Side-chain choices for a minibinder against SufU

The zinc-dependent sulfurtransferase SufU poses a problem of mixed chemistry: at this site, hydrophobic side chains lie among basic residues, serines and cysteine-bearing loops. A binder has to cover the greasy parts while finding partners for the polar groups it takes out of water.

Target sequence: MNGLDSLYQELILDHSKHPHGQGLSPEEGRTASSHQHNPMCGDDITLRVRVDEAGERIVDLSWEGSGCSISQASASMLAALIEEDGGEAGLPREDAVKLIDGFREALRSRGAIPLDEETFADAAALSGVSKFSARVKCAMLAWVALEDALARA

Starting minibinder, 92 residues: DRRRVIEFTLREDGFEVYDDDEDDYYDYIEELASLAYADFPVGRSPQAIARQLVADMSEITTEGSATVRKYLDRDSGQRVLSITFDGRFRPQ

The predicted pose of the binder on its target:
Amino acid sequence: MNGLDSLYQELILDHSKHPHGQGLSPEEGRTASSHQHNPMCGDDITLRVRVDEAGERIVDLSWEGSGCSISQASASMLAALIEEDGGEAGLPREDAVKLIDGFREALRSRGAIPLDEETFADAAALSGVSKFSARVKCAMLAWVALEDALARA
Amino acid sequence: DRRRVIEFTLREDGFEVYDDDEDDYYDYIEELASLAYADFPVGRSPQAIARQLVADMSEITTEGSATVRKYLDRDSGQRVLSITFDGRFRPQ
């Protein structure tokens, strides 16, 4: 079998079955939401971000939606990453933007640029998705939603 | 290009791919099978899984369609999703 690495497949399945950050938080404080969908495959996500009063740090990220295992796992992996990198203080907005840019570059690379595990944690499991062009949009959906929500928050 | 039939069998405990030709596309097709298998437990409908698989296969085909059959495996009692893809494959 030359499919996805069995470890990476298990991470994708685990995140899709036990999603982090699923369930929209209340619109309290400084929040913005983004609704994104992929009309080709029917993936649909709403992602909500809360930033601190100064607008400098992400202090909460929540989402809900439906779709393929890749889009669900990607949203969960993103939520876990932002929470872990941010800790109690919250992740700086510009660090989130750098993560989004790096993820997009790797996913657009058709396999040439891997996702670094130290930077992307569990989301590195999506490294192989870039060679399946129809799945790249699935993997990007939550990250595009975060980018859009941050621009409005 | 040439016409081929690929059969994907998705079970609760794994998946199988049947492909008469086993050419340079075999690894790509096997990886797509694993993605389709991952979609099965998240509650996607058989038709949605098949539709996604057709979209995924479009990278290596000029046209294609899929049919879906759902049944219980007589020996194991497992739910089985069988997807038969029929398409025209690009030359390599």
């Amino acid at each position: 079998m030359n499919g996805l690495d069995s470890l990476y497949q298990e991470l994708i399945l685990d995140h899709s079955k036990h999603p982090h950050g699923q369930g929209l938080s209340p619109e309290e404080g400084r929040t913005a939401s983004s609704h994104q969908h992929n009309p080709m495959c029917g993936d649909d996500i709403t992602l909500r971000v809360r930033v601190d009063e100064a607008g400098e740090r992400i202090v909460d990220l929540s989402w809900e939606g439906s779709g393929c295992s890749i889009s669900q796992a990607s949203a969960s992996m993103l939520a876990a990453l932002i929470e872990e990198d941010g800790g109690e203080a919250g992740l700086p907005r510009e660090d989130a933007v750098k993560l989004i840019d790096g993820f997009r570059e790797a996913l657009r690379s058709r396999g040439a640029i891997p996702l670094d595990e130290e930077t992307f944690a569990d989301a590195a499991a999506l490294s192989g998705v870039s060679k399946f062009s129809a799945r790249v949009k699935c993997a990007m959906l939550a990250w595009v939603a975060l980018e859009d929500a941050l621009a409005r928050a | 290009d040439r016409r081929r039939v690929i059969e994907f069998t998705l079970r609760e405990d794994g998946f199988e791919v049947y492909d008469d030709d086993e050419d340079d596309y075999y690894d790509y097709i096997e990886e797509l099978a694993s993605l389709a298998y991952a979609d099965f437990p998240v509650g996607r409908s058989p038709q949605a899984i098949a539709r996604q698989l057709v979209a995924d296969m479009s990278e290596i085909t000029t046209e294609g369609s899929a049919t879906v059959r759902k049944y219980l495996d007589r020996d194991s009692g497992q739910r089985v999703l069988s997807i038969t893809f029929d398409g025209r494959f690009r030359p390599q």

Nothing here is measured; structures and outcomes alike are computed predictions. Each candidate makes one substitution in the parent, meaning the best design so far.

1. Due to L35M, the predicted interaction is essentially undisturbed. Leu35, in the binder's first helix, rests against target Leu4, Ile70, Phe132 and Arg135, and methionine keeps all of these except Leu4. A flexible hydrophobic side chain of similar size apparently serves about as well here. With no gain, the parent keeps leucine.

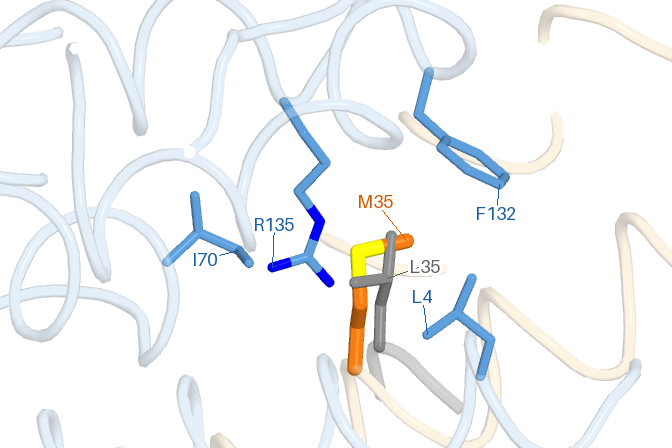
L35M beside target Leu4, Ile70, Phe132 and Arg135, with the old side chain gray, the new one orange and the target's residues blue. In every panel, a dashed line is a polar contact in that particular model; the text goes by what most predictions agree on, which may be fewer bonds.

2. Owing to L32P, the modelled complex weakens sharply. Binder Leu32 touches target Phe132, whereas the proline variant cannot be placed reliably on the target. Proline lacks a backbone amide hydrogen and tends to bend helices, so the likely cause is distortion of the first helix, which supplies much of the interface. Leu32 stays.

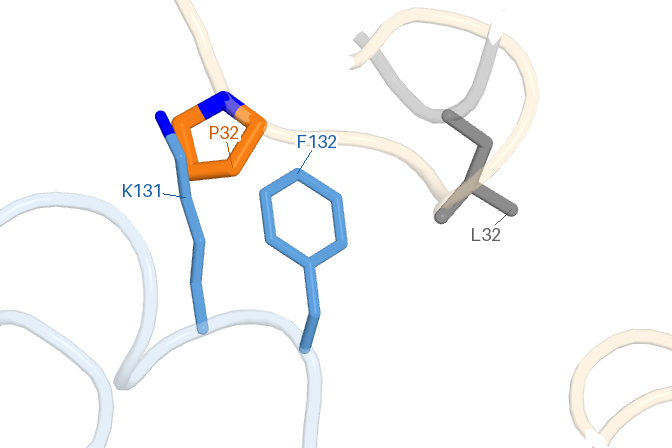
L32P laid onto the parent's pose, with target Lys131 and Phe132.

3. In silico, E30F should leave affinity about where it is. Glu30, also in the first helix, only grazes target Met1 and Gly3, and phenylalanine finds no lasting contact. Extra hydrophobic surface seems to offer little without a partner to cover, and the substitution is dropped.

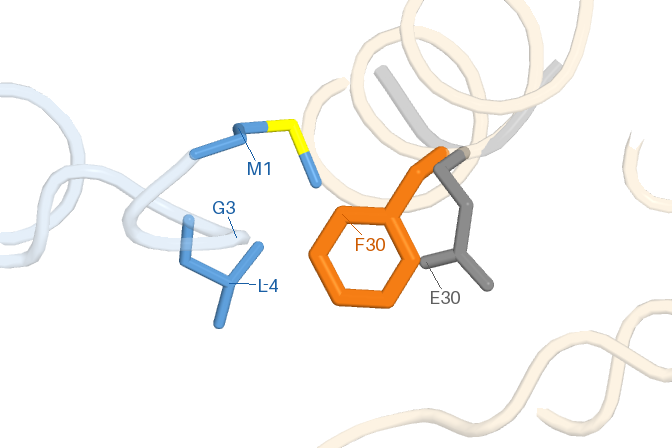
E30F near target Met1, Gly3 and Leu4.

4. D56Y is flagged for a large fall in predicted affinity. Asp56, in the binder's second helix, lies against target Arg135 and forms a salt bridge with it. With tyrosine, no dependable bound arrangement emerges. Lost charge, added bulk or both could be responsible, and this candidate cannot separate them. The parent retains aspartate.

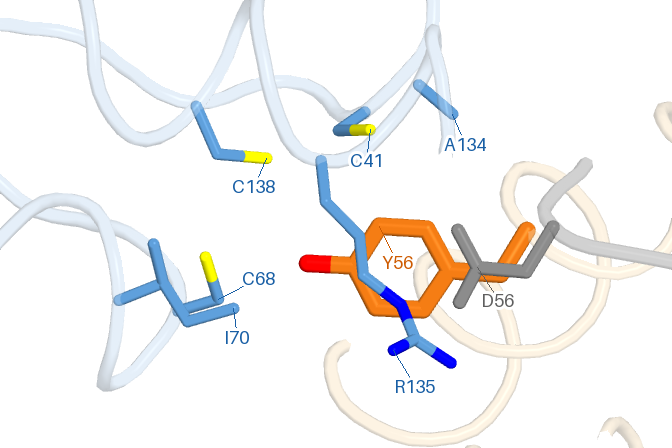
D56Y among target Cys41, Cys68, Ile70, Ala134, Arg135 and Cys138.

5. On a quick look, S34F seems to help predicted binding greatly. Ser34, in the first helix, hardly reaches target Gly3, Leu4 and Gln9, but phenylalanine settles against Gln9, Ile12 and Leu13 on a target helix. The ring plausibly buries a hydrophobic patch that serine leaves open. Binder Glu31 also gains a hydrogen bond to the backbone of target Leu4, and binder Tyr37 meets Leu13, although binder Leu32 leaves target Phe132. This candidate becomes the parent.

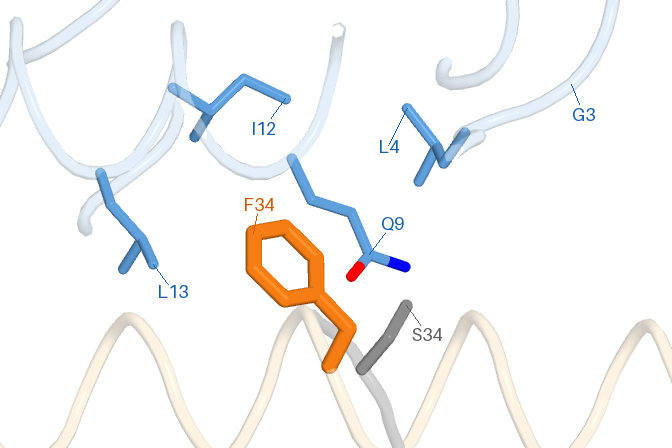
S34F with target Gly3, Leu4, Gln9, Ile12 and Leu13.

6. The F34H variant is predicted to engage the target far less strongly than the parent. Histidine keeps target Gln9 but loses Ile12 and Leu13, suggesting that a smaller, polar ring suits those aliphatic side chains poorly. Binder Glu31 and Leu35 both lose hold of target Leu4, and Glu31 comes near the like charge of target Asp5. A new salt bridge from binder Arg44 to target Asp43 does not compensate, so Phe34 stays.

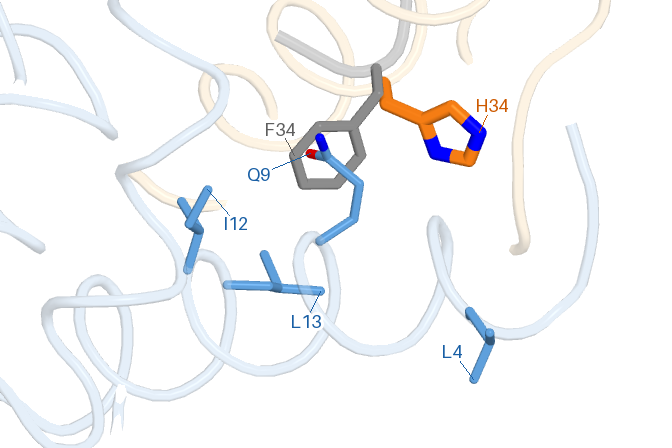
F34H with target Leu4, Gln9, Ile12 and Leu13.

7. Due to A38R, the computed interaction is badly undermined. Ala38, a helical turn beyond binder Phe34, only brushes target Leu13 and Ser69. Arginine reaches Leu13 properly but brings its positive charge close to target Lys17. Binder Phe34 loses target Ile12 and binder Glu31 loses target Leu4, though binder Leu32 regains target Phe132. Repulsion and crowding are both plausible causes, and alanine is kept.

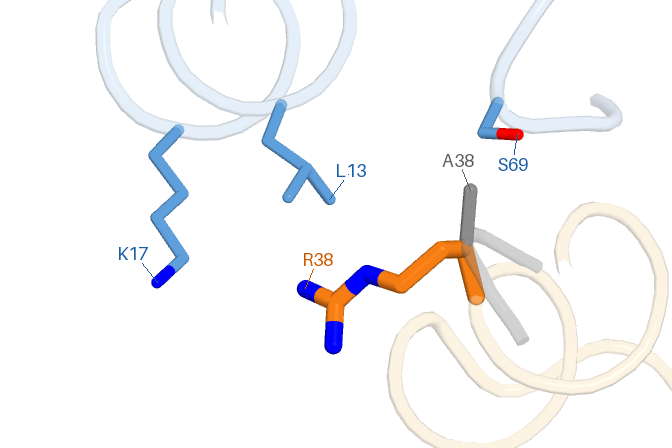
A38R near target Leu13, Lys17 and Ser69.

8. Owing to F34K, the complex is expected to weaken. Lysine contacts target Leu4 and Gln9, hydrogen bonding to the Leu4 backbone and, through its own backbone, to Gln9, but it gives up Ile12 and Leu13. Binder Tyr37, Val42 and Arg44 also lose target Leu13, Ser16 and Gly67, respectively. The new contacts may explain why the setback is milder than with histidine, but they do not appear to replace the ring's packing. The parent is unchanged.

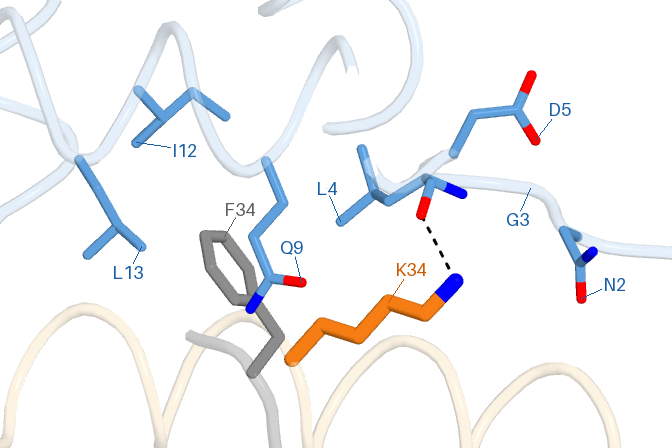
F34K with target Asn2, Gly3, Leu4, Asp5, Gln9, Ile12 and Leu13.

9. In silico, E59D should raise affinity for the target. Glu59, in the second helix, forms a salt bridge with target Arg110 and a hydrogen bond with Ser133. Aspartate gives up the bridge but bonds to both the side chain and the backbone of Ser133. The shorter acid probably fits that serine better and has less flexibility to lose on binding. E59D is carried forward alongside S34F.

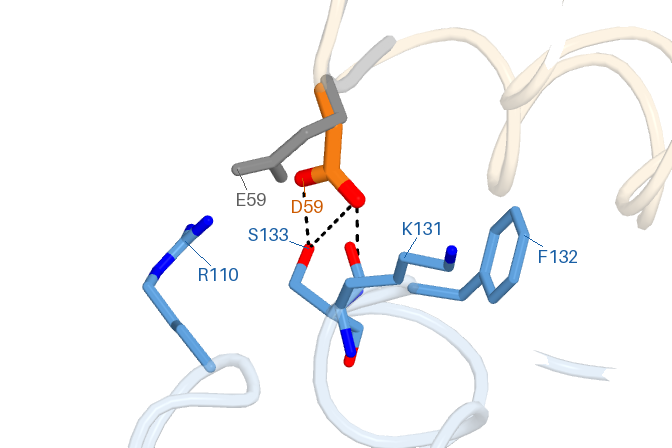
E59D beside target Arg110, Lys131, Phe132 and Ser133.

10. For F34L, the affinity prediction points steeply down. Leucine holds target Gln9 but not Ile12 or Leu13, the binder shifts on the target, and binder Glu31 and Leu35 part from target Leu4. Hydrophobicity alone thus looks insufficient. Taken with histidine and lysine, this suggests that the patch needs the reach and broad nonpolar face of phenylalanine, which the parent keeps.

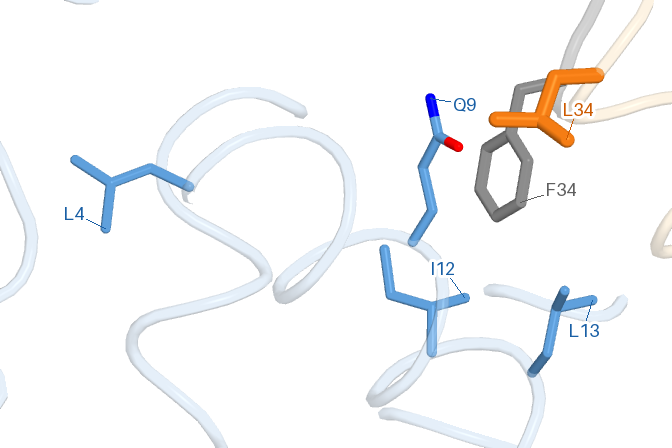
F34L with target Leu4, Gln9, Ile12 and Leu13.

11. A quick read of D56A is that it hurts modelled binding severely. Alanine loses the packing and salt bridge with target Arg135 and merely skims Phe132. Binder Gln52 and the backbone of binder Leu35 pick up hydrogen bonds to Arg135, while binder Pro41 and Val42 lose target Lys17 and Ser16. Since small and large neutral replacements both fare badly, the charge pairing probably matters in itself. Asp56 stays.

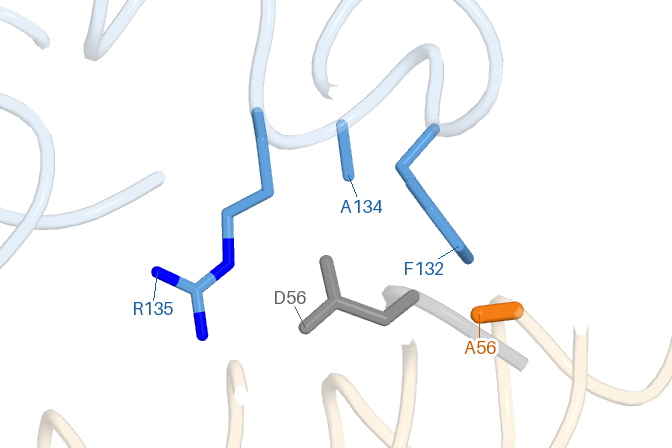
D56A near target Phe132, Ala134 and Arg135.

12. The F34H variant, now built on the parent carrying Asp59, is again predicted to engage the target much less strongly. This time histidine hydrogen bonds to target Gln9 as well as touching it, but Ile12 and Leu13 are lost as before, and binder Glu31 no longer nestles against target Leu4. A polar bond again seems a poor trade for nonpolar coverage, and the substitution is not kept.

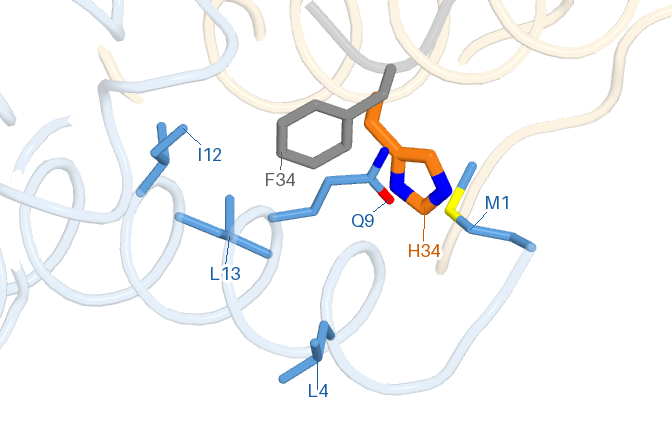
F34H with target Met1, Leu4, Gln9, Ile12 and Leu13.

13. Due to P41Q, the predicted interaction is reinforced. Pro41, near the end of the first helix, simply leans on target Lys17. Glutamine hydrogen bonds to that lysine and lies against target Leu13, while binder Asp39 loses contact with target Cys68. The amide suits a lysine partner, and removing proline may also relax the helix. Gln41 joins the parent.

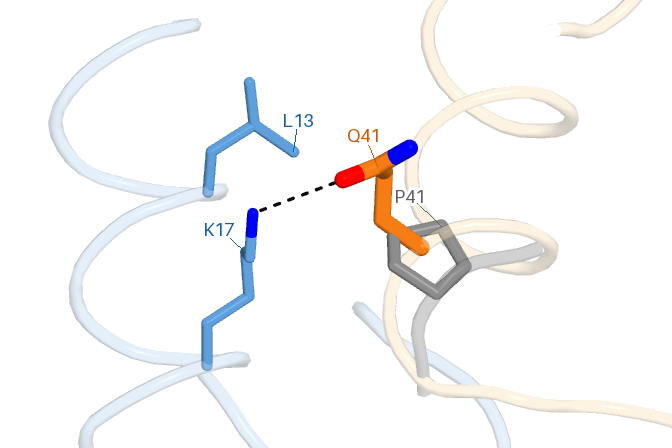
P41Q beside target Leu13 and Lys17.

14. With E31L, the modelled complex holds about as well as before. Glu31, in the first helix, touches target Gly3, Leu4 and Phe132, bonds to the Leu4 backbone and pairs with Lys131. Leucine keeps only Phe132. Binder Leu32 and Asp56 also gain contact with Phe132, while binder Leu35 loses Leu4. Added packing may offset the lost polar bonds, but with no net benefit Glu31 remains.

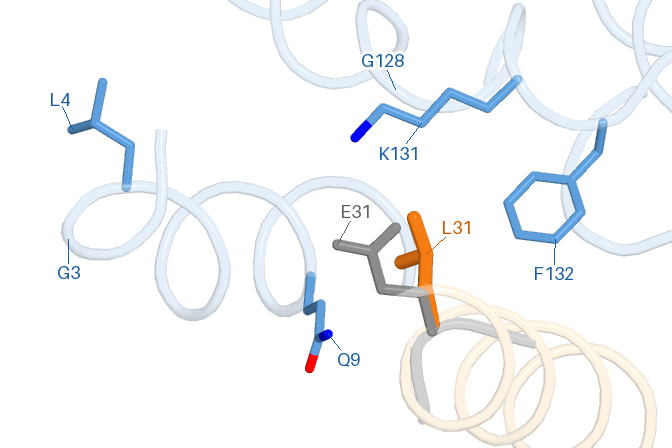
E31L among target Gly3, Leu4, Gln9, Gly128, Lys131 and Phe132.

15. In silico, Q41Y should not appreciably alter affinity. Tyrosine lies against target Leu13 and Lys17, and a hydrogen bond from its backbone to Lys17 replaces the one from glutamine's side chain. The two residues appear to serve the same partners by different means, so Gln41 is retained.

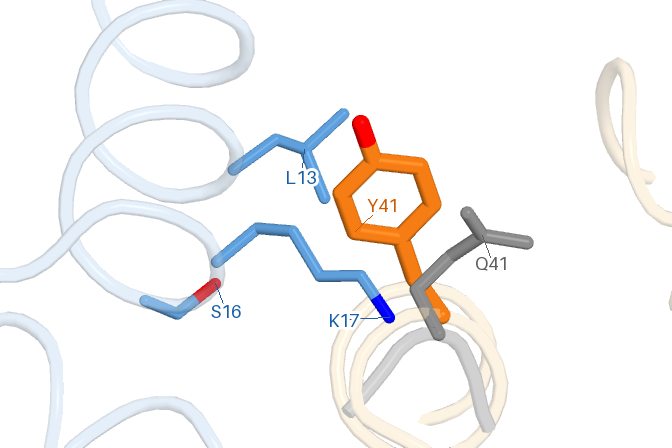
Q41Y near target Leu13, Ser16 and Lys17.

The best design of the series combines S34F, E59D and P41Q, and its predicted binding is far better than that of the start.

Final sequence: DRRRVIEFTLREDGFEVYDDDEDDYYDYIEELAFLAYADFQVGRSPQAIARQLVADMSDITTEGSATVRKYLDRDSGQRVLSITFDGRFRPQ

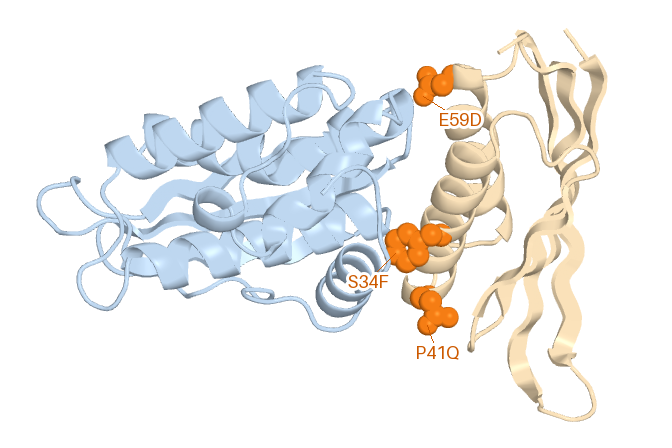
The final complex, with the target pale blue, the binder pale orange and the substituted Phe34, Gln41 and Asp59 side chains as orange spheres.

The predictions favor a binder whose first helix presents phenylalanine at 34 to target Ile12 and Leu13, leucine or methionine at 35 to Ile70 and Phe132, and glutamine or tyrosine at 41 to Leu13 and Lys17. On the second helix they favor aspartate at 56 for target Arg135 and at 59 for Ser133. Binder Asp39 bonds to target Ser69 and Arg135, and binder Arg44 to the backbone of target Cys41, though neither position is varied here. Binder positions 30 and 31 tolerate the hydrophobic replacements tried, without benefit. The predictions argue against proline at 32, arginine at 38, a neutral residue at 56, and histidine, lysine or leucine in place of Phe34.